# Side-chain swaps in a minibinder against an LTXXQ motif protein

Our target was an LTXXQ motif family protein from Aquaspirillaceae.

Target sequence: MHGRMMGHMHAAMDPAKVDARLDKLKSALKLSNGQQAGWQRYADFVREQAKQHREQFDKMREQTPPTRAPERMERMSEHMQLRMKSMEAMKDETRRFYDTLTDTQKTAFDQAMPQPRHGKR

Starting binder: SEEEDERILEKMLEVFGDDVEYLAAMAREYFGPASPERIERALAFFERRLSREDYEEVRRLMLR

The predicted pose of the binder on its target:
Amino acid sequence: MHGRMMGHMHAAMDPAKVDARLDKLKSALKLSNGQQAGWQRYADFVREQAKQHREQFDKMREQTPPTRAPERMERMSEHMQLRMKSMEAMKDETRRFYDTLTDTQKTAFDQAMPQPRHGKR
Amino acid sequence: SEEEDERILEKMLEVFGDDVEYLAAMAREYFGPASPERIERALAFFERRLSREDYEEVRRLMLR
């Protein structure tokens, strides 16, 4: 099985699965002592994003869907906005951590995260 | 309209495409009261964009 997109790191709603994925990534990176604080910040951020994502999904499932179309559109828009904010924050934090890595470590990070398929539009 | 549905589906895929449970839940909520034709068009859209594995899961969740 090939690895999935970075979404596996933040789309998994089970905190234990997120921890396992972070442990696997950390092992692949072979971080130096000077990199441990940056890793901890990144890992804490990933865990917090997974928690918020799970909470938003659970909240949606527990609420009765709106009967009227405009209210359904509004609720969908709210969930999309929250998700887009999370994706931008994850992108920023991932970049911040990635830029602290050596070239060899960046290669390991890329291999742990599936690359988007290159191709035609 | 069809154009409007396709824009929404593009956005859903952009925003939720890495979480098939969330994607299916959002699509089912938006299209659930829709006609069978709209549901089939949405599934055809996902079939063209998702891996076979993810599409089968979304289809299962949307049609259950």

Every structure and every change in binding here was predicted by computation, and none was confirmed by measurement.

## p.Phe16Glu + p.Asp19Tyr

We begin with the binder's Phe16, in helix 1, which rested against target His79, Met80 and Arg83. In the next loop, binder Asp19 hydrogen-bonded to target His53.

This mutant was predicted to diminish binding, so the starting design remained the current lead. No reliable pose emerged. Putting a charge where a hydrophobic ring had packed may have been costly, but either swap could have been responsible.

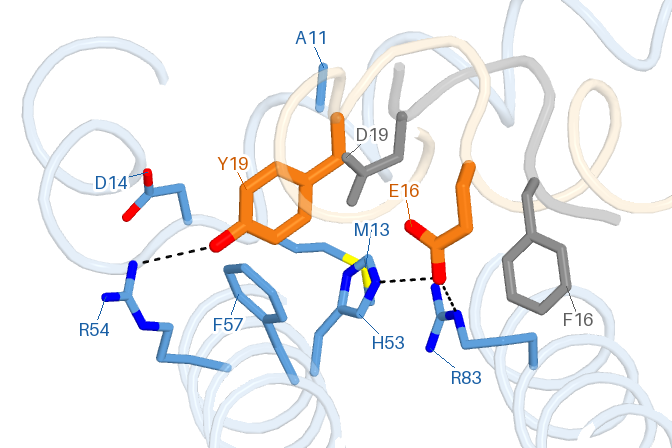
The site of p.Phe16Glu + p.Asp19Tyr, with old side chains gray, new ones orange, and target residues including His53 and Arg83 blue. These views use one predicted model apiece and draw its polar contacts as dashes; only those that persist from model to model count as bonds in the text.

## p.Lys11Arg + p.Glu29Pro

Binder Lys11, in helix 1, lay against target Met80. On helix 2, binder Glu29 touched target Pro65 and formed a salt bridge with Arg75.

Predicted affinity fell sharply, and the binder could not be placed with confidence. I would suspect proline, which lacks the backbone amide hydrogen a helix uses, before the conservative arginine swap.

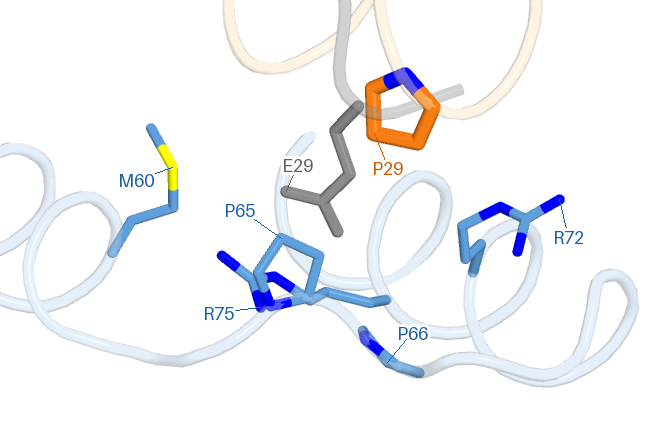
The p.Glu29Pro swap beside target Pro65 and Arg75.

## p.Lys11Gln + p.Glu29His

Here the same binder positions, one facing target Met80 and the other Pro65 and Arg75, received glutamine and histidine.

The modelled interaction got weaker. Gln11 kept target Met80, while His29 touched Met60 and Pro65 without engaging Arg75. Binder Met12 also lost target Met80. The missing salt bridge and packing may have outweighed the new contacts.

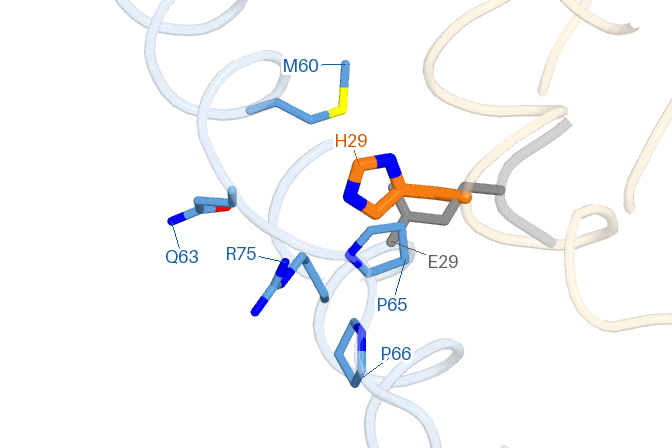
The p.Glu29His swap with target Met60, Pro65 and Arg75.

## p.Asp18Lys + p.Glu21Leu

The binder's loop residue Asp18 touched target Gly7 and paired with Arg83, while its Glu21, in helix 2, leaned on target Phe57.

The calculation disfavored this mutant and gave no trustworthy pose. One plausible reason was that lysine turned an attraction to target Arg83 into repulsion.

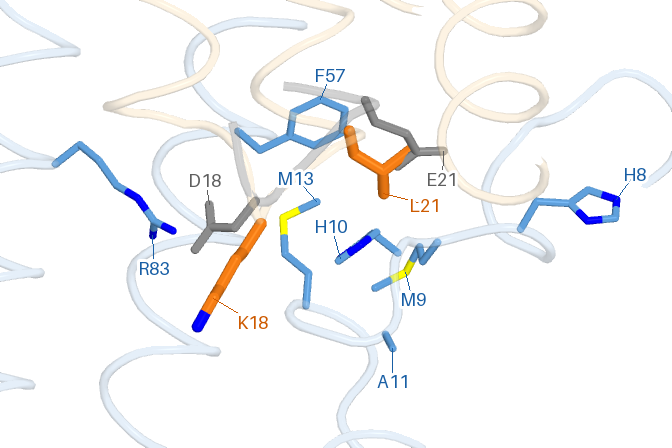
The p.Asp18Lys + p.Glu21Leu swaps near target Phe57 and Arg83.

## p.Phe16Lys + p.Glu29Asn

Recall that binder Phe16 sat against target His79, Met80 and Arg83, and binder Glu29 against Pro65 and Arg75.

With lysine and asparagine there, the modelled interaction got much weaker. There was no dependable structure to inspect, but the mutant presumably gave up both aromatic packing and a salt bridge.

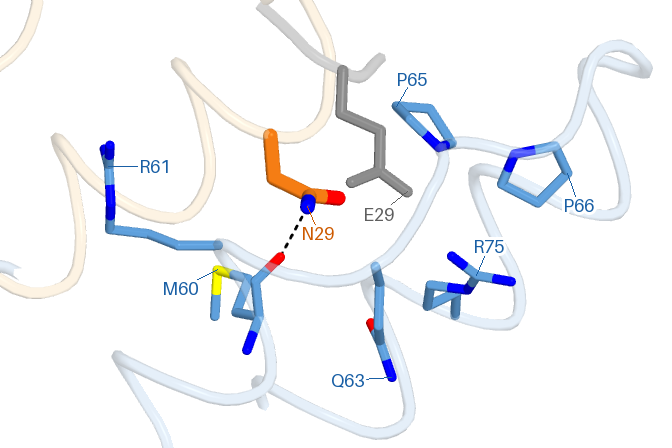
The p.Glu29Asn swap facing target Pro65 and Arg75.

## p.Tyr22Trp + p.Asp54Glu

Binder Tyr22, in helix 2, nestled among target His53, Phe57 and Met60 and hydrogen-bonded to His79. In helix 4, binder Asp54 paired with target Arg4.

Predicted affinity was essentially unchanged, and the starting design stayed the current lead. In a shifted pose, Trp22 touched target Met13, Gln56, Phe57, Met60 and His79, and Glu54 met target Met9. Broader packing may have offset the lost polar bonds.

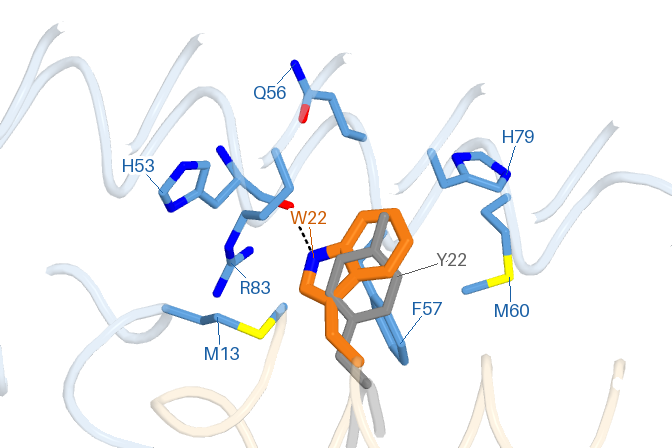
The p.Tyr22Trp swap among target Phe57, Met60 and His79.

## p.Tyr22His + p.Pro33Arg

This mutant changed that same tyrosine, the partner of target His79, along with the binder's loop residue Pro33, which lay against target Arg72.

It was predicted to diminish binding, and its placement was uncertain. Histidine may have been too short for the site, or the new arginine may have repelled target Arg72.

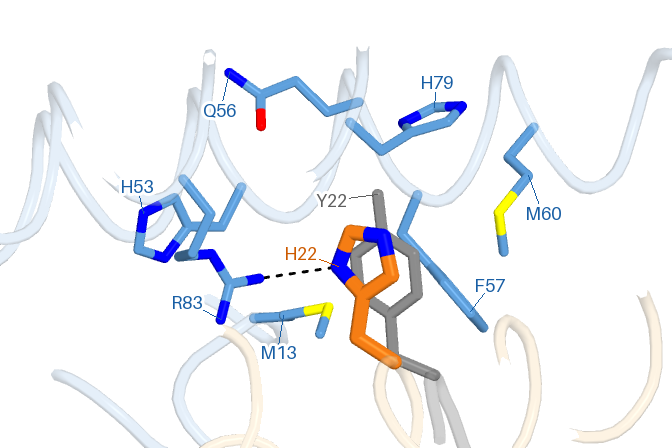
The p.Tyr22His swap with target His53, Phe57 and His79.

## p.Ala25Leu + p.Glu29His

Now consider two binder residues a turn apart on helix 2. Ala25 touched only target Met60, and Glu29 met target Pro65 and Arg75.

Predicted affinity rose, and this mutant became the current lead. The pose shifted, with Leu25 reaching target Phe57, Met60 and Arg61. His29 fitted among target Met60, Gln63 and Pro65 and hydrogen-bonded to Arg75, while binder Tyr30 gained a backbone hydrogen bond to target Arg72. Notice that His29 had already appeared in a disfavored mutant. Leucine may have supplied the gain itself or helped seat the histidine.

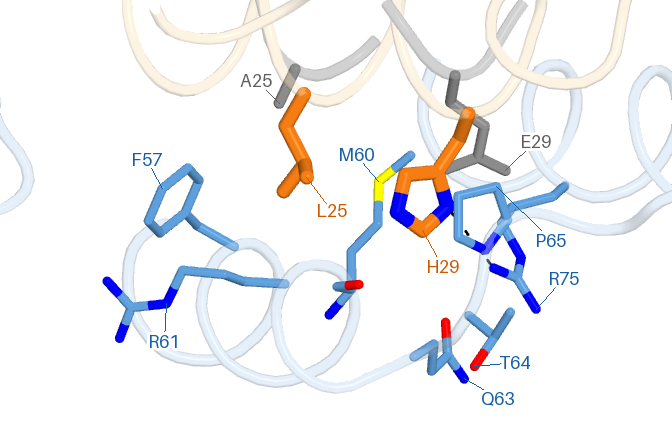
The p.Ala25Leu + p.Glu29His swaps against target Phe57, Met60 and Arg75.

## p.Met26Leu + p.Tyr30Phe

On the same helix, binder Met26 touched target Met60, Met76, His79 and Met80. Binder Tyr30 lay over target Arg72, Met73 and Met76.

The calculation favored this pair, and both swaps joined the current lead. Leu26 kept only target Met60 and His79, while Phe30 retained the tyrosine's contacts, suggesting that the hydroxyl was dispensable. Binder Asp19 traded target His53 for a salt bridge with Arg83. Less polar side chains may have suited this methionine-rich surface, though neither swap was tested alone.

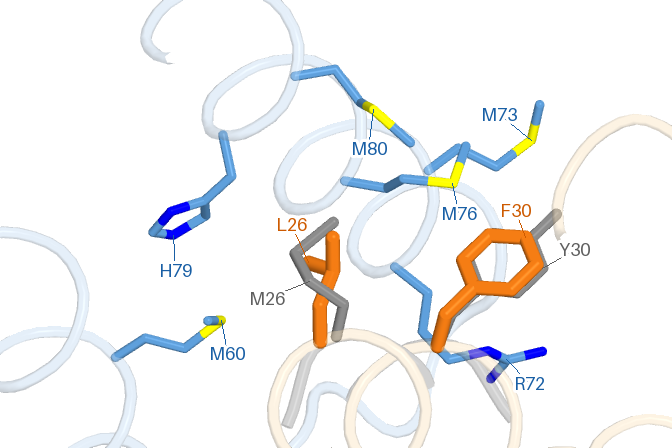
The p.Met26Leu + p.Tyr30Phe swaps with target Met60, Met73 and Met76.

## p.Leu25Ala + p.His29Asp

Binder Leu25 covered target Phe57, Met60 and Arg61, and binder His29 sat by Gln63 and Pro65, bonded to Arg75.

The swaps were predicted to diminish binding greatly. Ala25 only grazed target Phe57 and Met60, while Asp29 touched Pro65 and formed a salt bridge with Arg75. Apparently a charge pair could not make up for the lost packing.

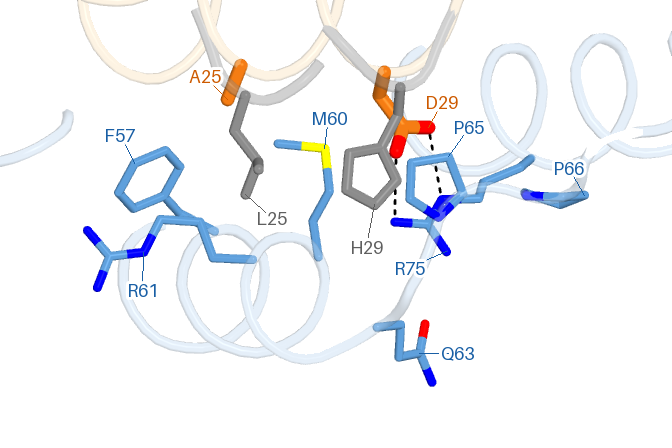
The p.Leu25Ala + p.His29Asp swaps near target Phe57, Met60 and Arg75.

## p.Leu26Ala + p.Asp54Glu

In the current lead, Leu26 pressed against target Met60 and His79, and Asp54 now paired with target Arg117.

Predicted affinity fell. Glu54 kept the salt bridge, but the pose moved and Ala26 touched target Met60 and Met76. Binder Tyr22 also lost its hydrogen bond to target His79, so bulk at position 26 probably helped position its neighbors.

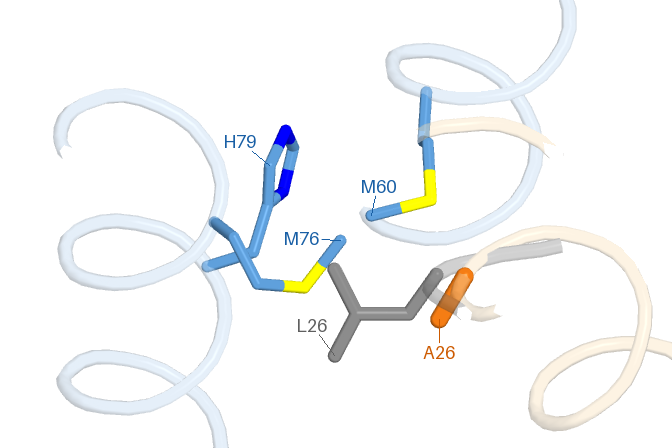
The p.Leu26Ala swap with target Met60, Met76 and His79.

## p.Asp19Phe + p.Arg48Lys

The binder's loop residue Asp19 touched target Ala11 and Met13 and paired with Arg83. Its Arg48, in helix 3, just brushed target Arg121.

This mutant was disfavored by the calculation. In an altered pose, Phe19 spread across target Met13, Asp14, Pro15, His53 and Phe57, while Lys48 found no lasting partner. The salt bridges to target Arg83 and Arg117 both disappeared, perhaps costing more than the ring returned.

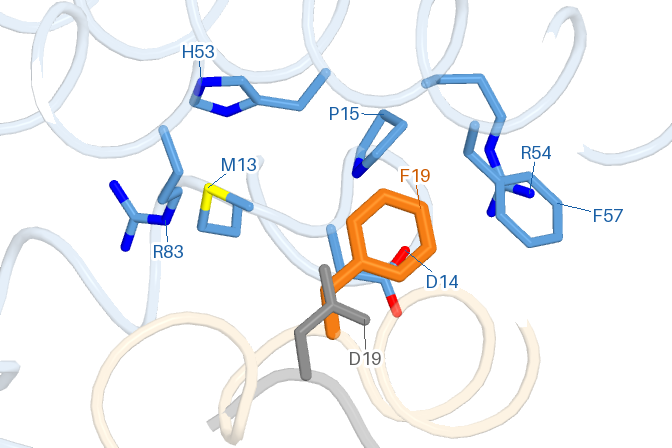
The p.Asp19Phe swap among target Met13, His53 and Arg83.

## p.His29Gln + p.Asp54Glu

Binder His29 contacted target Met60, Gln63, Pro65 and Arg75, and binder Asp54 paired with Arg117.

The modelled interaction weakened. Gln29 hydrogen-bonded to target Arg75 and the Met60 backbone, and Glu54 kept its bridge. However, packing against target Gln63 and Arg75 was lost, as was some around His79. Hydrogen bonds alone may not have replaced the ring.

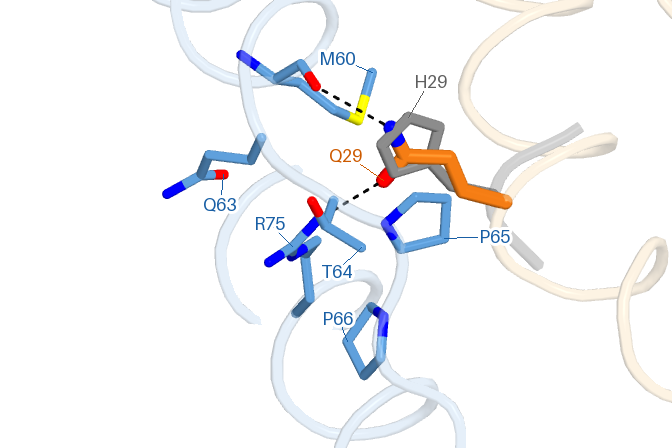
The p.His29Gln swap beside target Met60, Gln63 and Arg75.

## p.Leu25Trp + p.His29Trp

Next, tryptophan replaced both binder Leu25, over target Phe57, Met60 and Arg61, and binder His29, the partner of target Arg75.

Predicted affinity dropped steeply. Trp25 kept the same neighbors, but Trp29 lay against target Pro65, Pro66, Arg72 and Arg75 without the hydrogen bond. Binder Tyr22 lost its bond to target His79 too. Together, the rings were probably too large for the helix to sit as before.

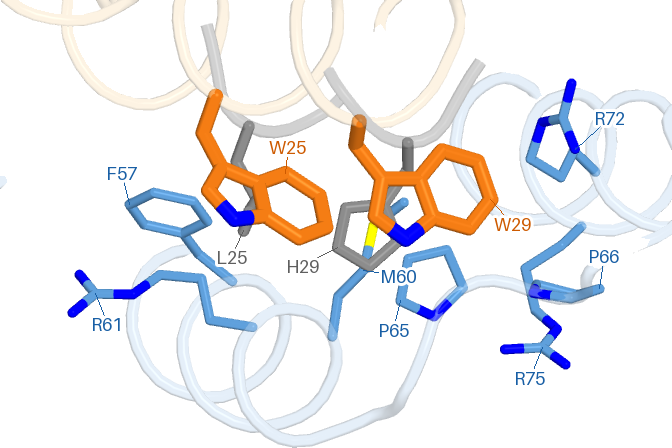
The p.Leu25Trp + p.His29Trp swaps with target Phe57, Pro65 and Arg75.

## p.Asp54Glu + p.Leu61Glu

Both of these swaps lay in binder helix 4, where Asp54 paired with target Arg117 and Leu61 had no consistent target contact.

The mutant was predicted to boost binding and became the current lead. Glu54 kept the bridge, and Glu61 still had no steady partner. Farther away, binder Arg28 reached target Pro65, and binder His29 bonded to the target's Met60 backbone. The contacts at the swapped positions did not explain the gain, and earlier mutants carrying Glu54 had not been favored.

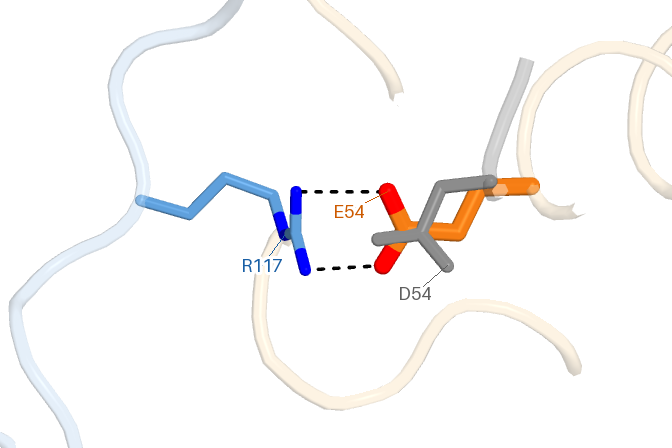
The p.Asp54Glu swap opposite target Arg117.

## p.Lys11Gln + p.Arg28Lys

Binder Lys11 now lay along target Met80 and Met84, and binder Arg28, in helix 2, touched target Pro65.

The modelled interaction stayed about the same, and neither swap was kept. Gln11 still met target Met80 and Lys28 still met Pro65, suggesting that these contacts tolerated other long polar side chains.

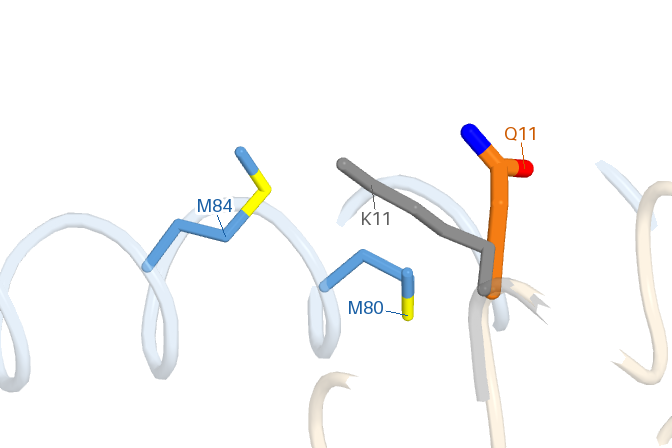
The p.Lys11Gln swap with target Met80 and Met84.

## p.Asp18Glu + p.Glu21Tyr

By now the binder's Asp18 only skimmed target Ala11 and Arg117, while its Glu21 rested on target Met13 and Phe57.

The calculation strongly disfavored this mutant. Glu18 hydrogen-bonded to the target's Arg117 backbone, and Tyr21 touched target His8, His10 and Phe57. Binder Asp19 and Tyr22 both lost target Met13, which may have contributed, although the contacts hardly explained so large a fall.

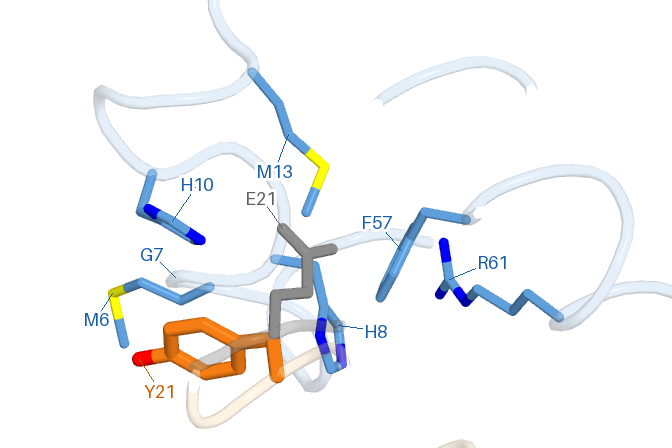
The p.Glu21Tyr swap near target His8, His10, Met13 and Phe57.

## p.Met12Ser + p.Arg49Pro

Binder Met12, in helix 1, sat against target Met76 and Met80. In helix 3, binder Arg49 made only glancing contact with target Gly119 and Lys120.

Predicted affinity fell a long way, with no credible pose. Serine probably removed hydrophobic packing and proline may have disrupted the helix, but the effects could not be separated.

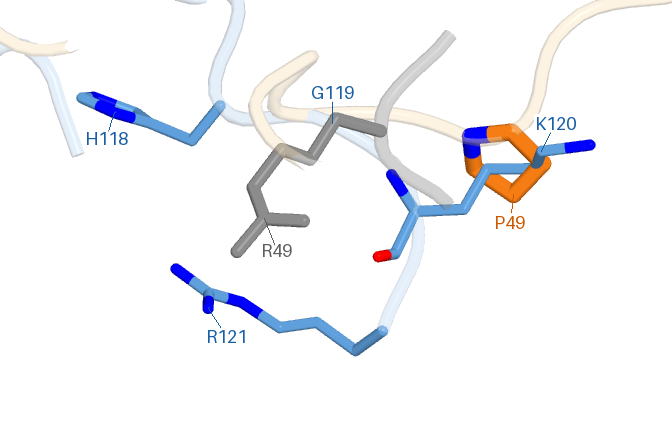
The p.Arg49Pro swap, laid onto the earlier design's pose, near target Gly119 and Lys120.

## The resulting design and what this target wants

The best design overall carried p.Ala25Leu + p.Met26Leu + p.Glu29His + p.Tyr30Phe + p.Asp54Glu + p.Leu61Glu. Its interface was modelled with confidence, and the calculation favored it over the start by a wide margin.

Final sequence: SEEEDERILEKMLEVFGDDVEYLALLARHFFGPASPERIERALAFFERRLSREEYEEVRREMLR

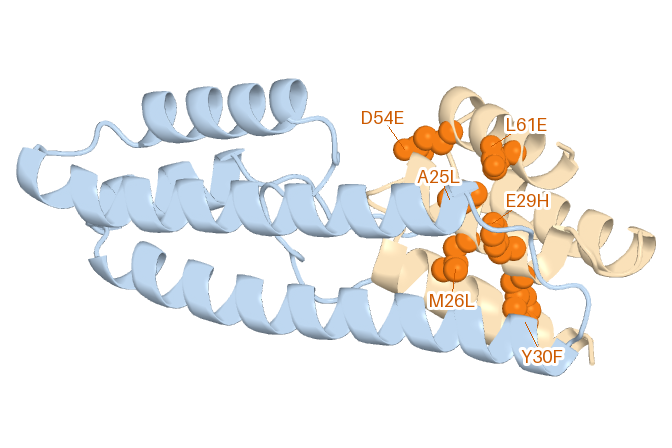
The whole final complex, with the target pale blue, the binder pale orange and the changed side chains as orange spheres.

So what should you take away? The predictions favored a binder that covered the target's methionine-rich helices with well-fitted hydrophobic side chains. On binder helix 2, that meant leucines at 25 and 26 around target Met60, phenylalanine at 30 against target Met73 and Met76, and a large aromatic at 22 near target Phe57 and His79. Alongside Leu25, they favored histidine at 29, which combined packing with a hydrogen bond to target Arg75.

On helix 1, the favored design kept Ile8, Met12, Val15 and Phe16 over the patch around target Met76 and Met80. Acidic side chains at binder positions 19 and 54 met target Arg83 and Arg117.

The predictions disfavored mutants with proline in a helix, a charge at 16, a return to alanine at 25, alanine at 26, tryptophans at both 25 and 29, or replacements for the acids at 18, 19 and 21. Because every mutant carried two swaps, each of these single-position preferences remains an inference.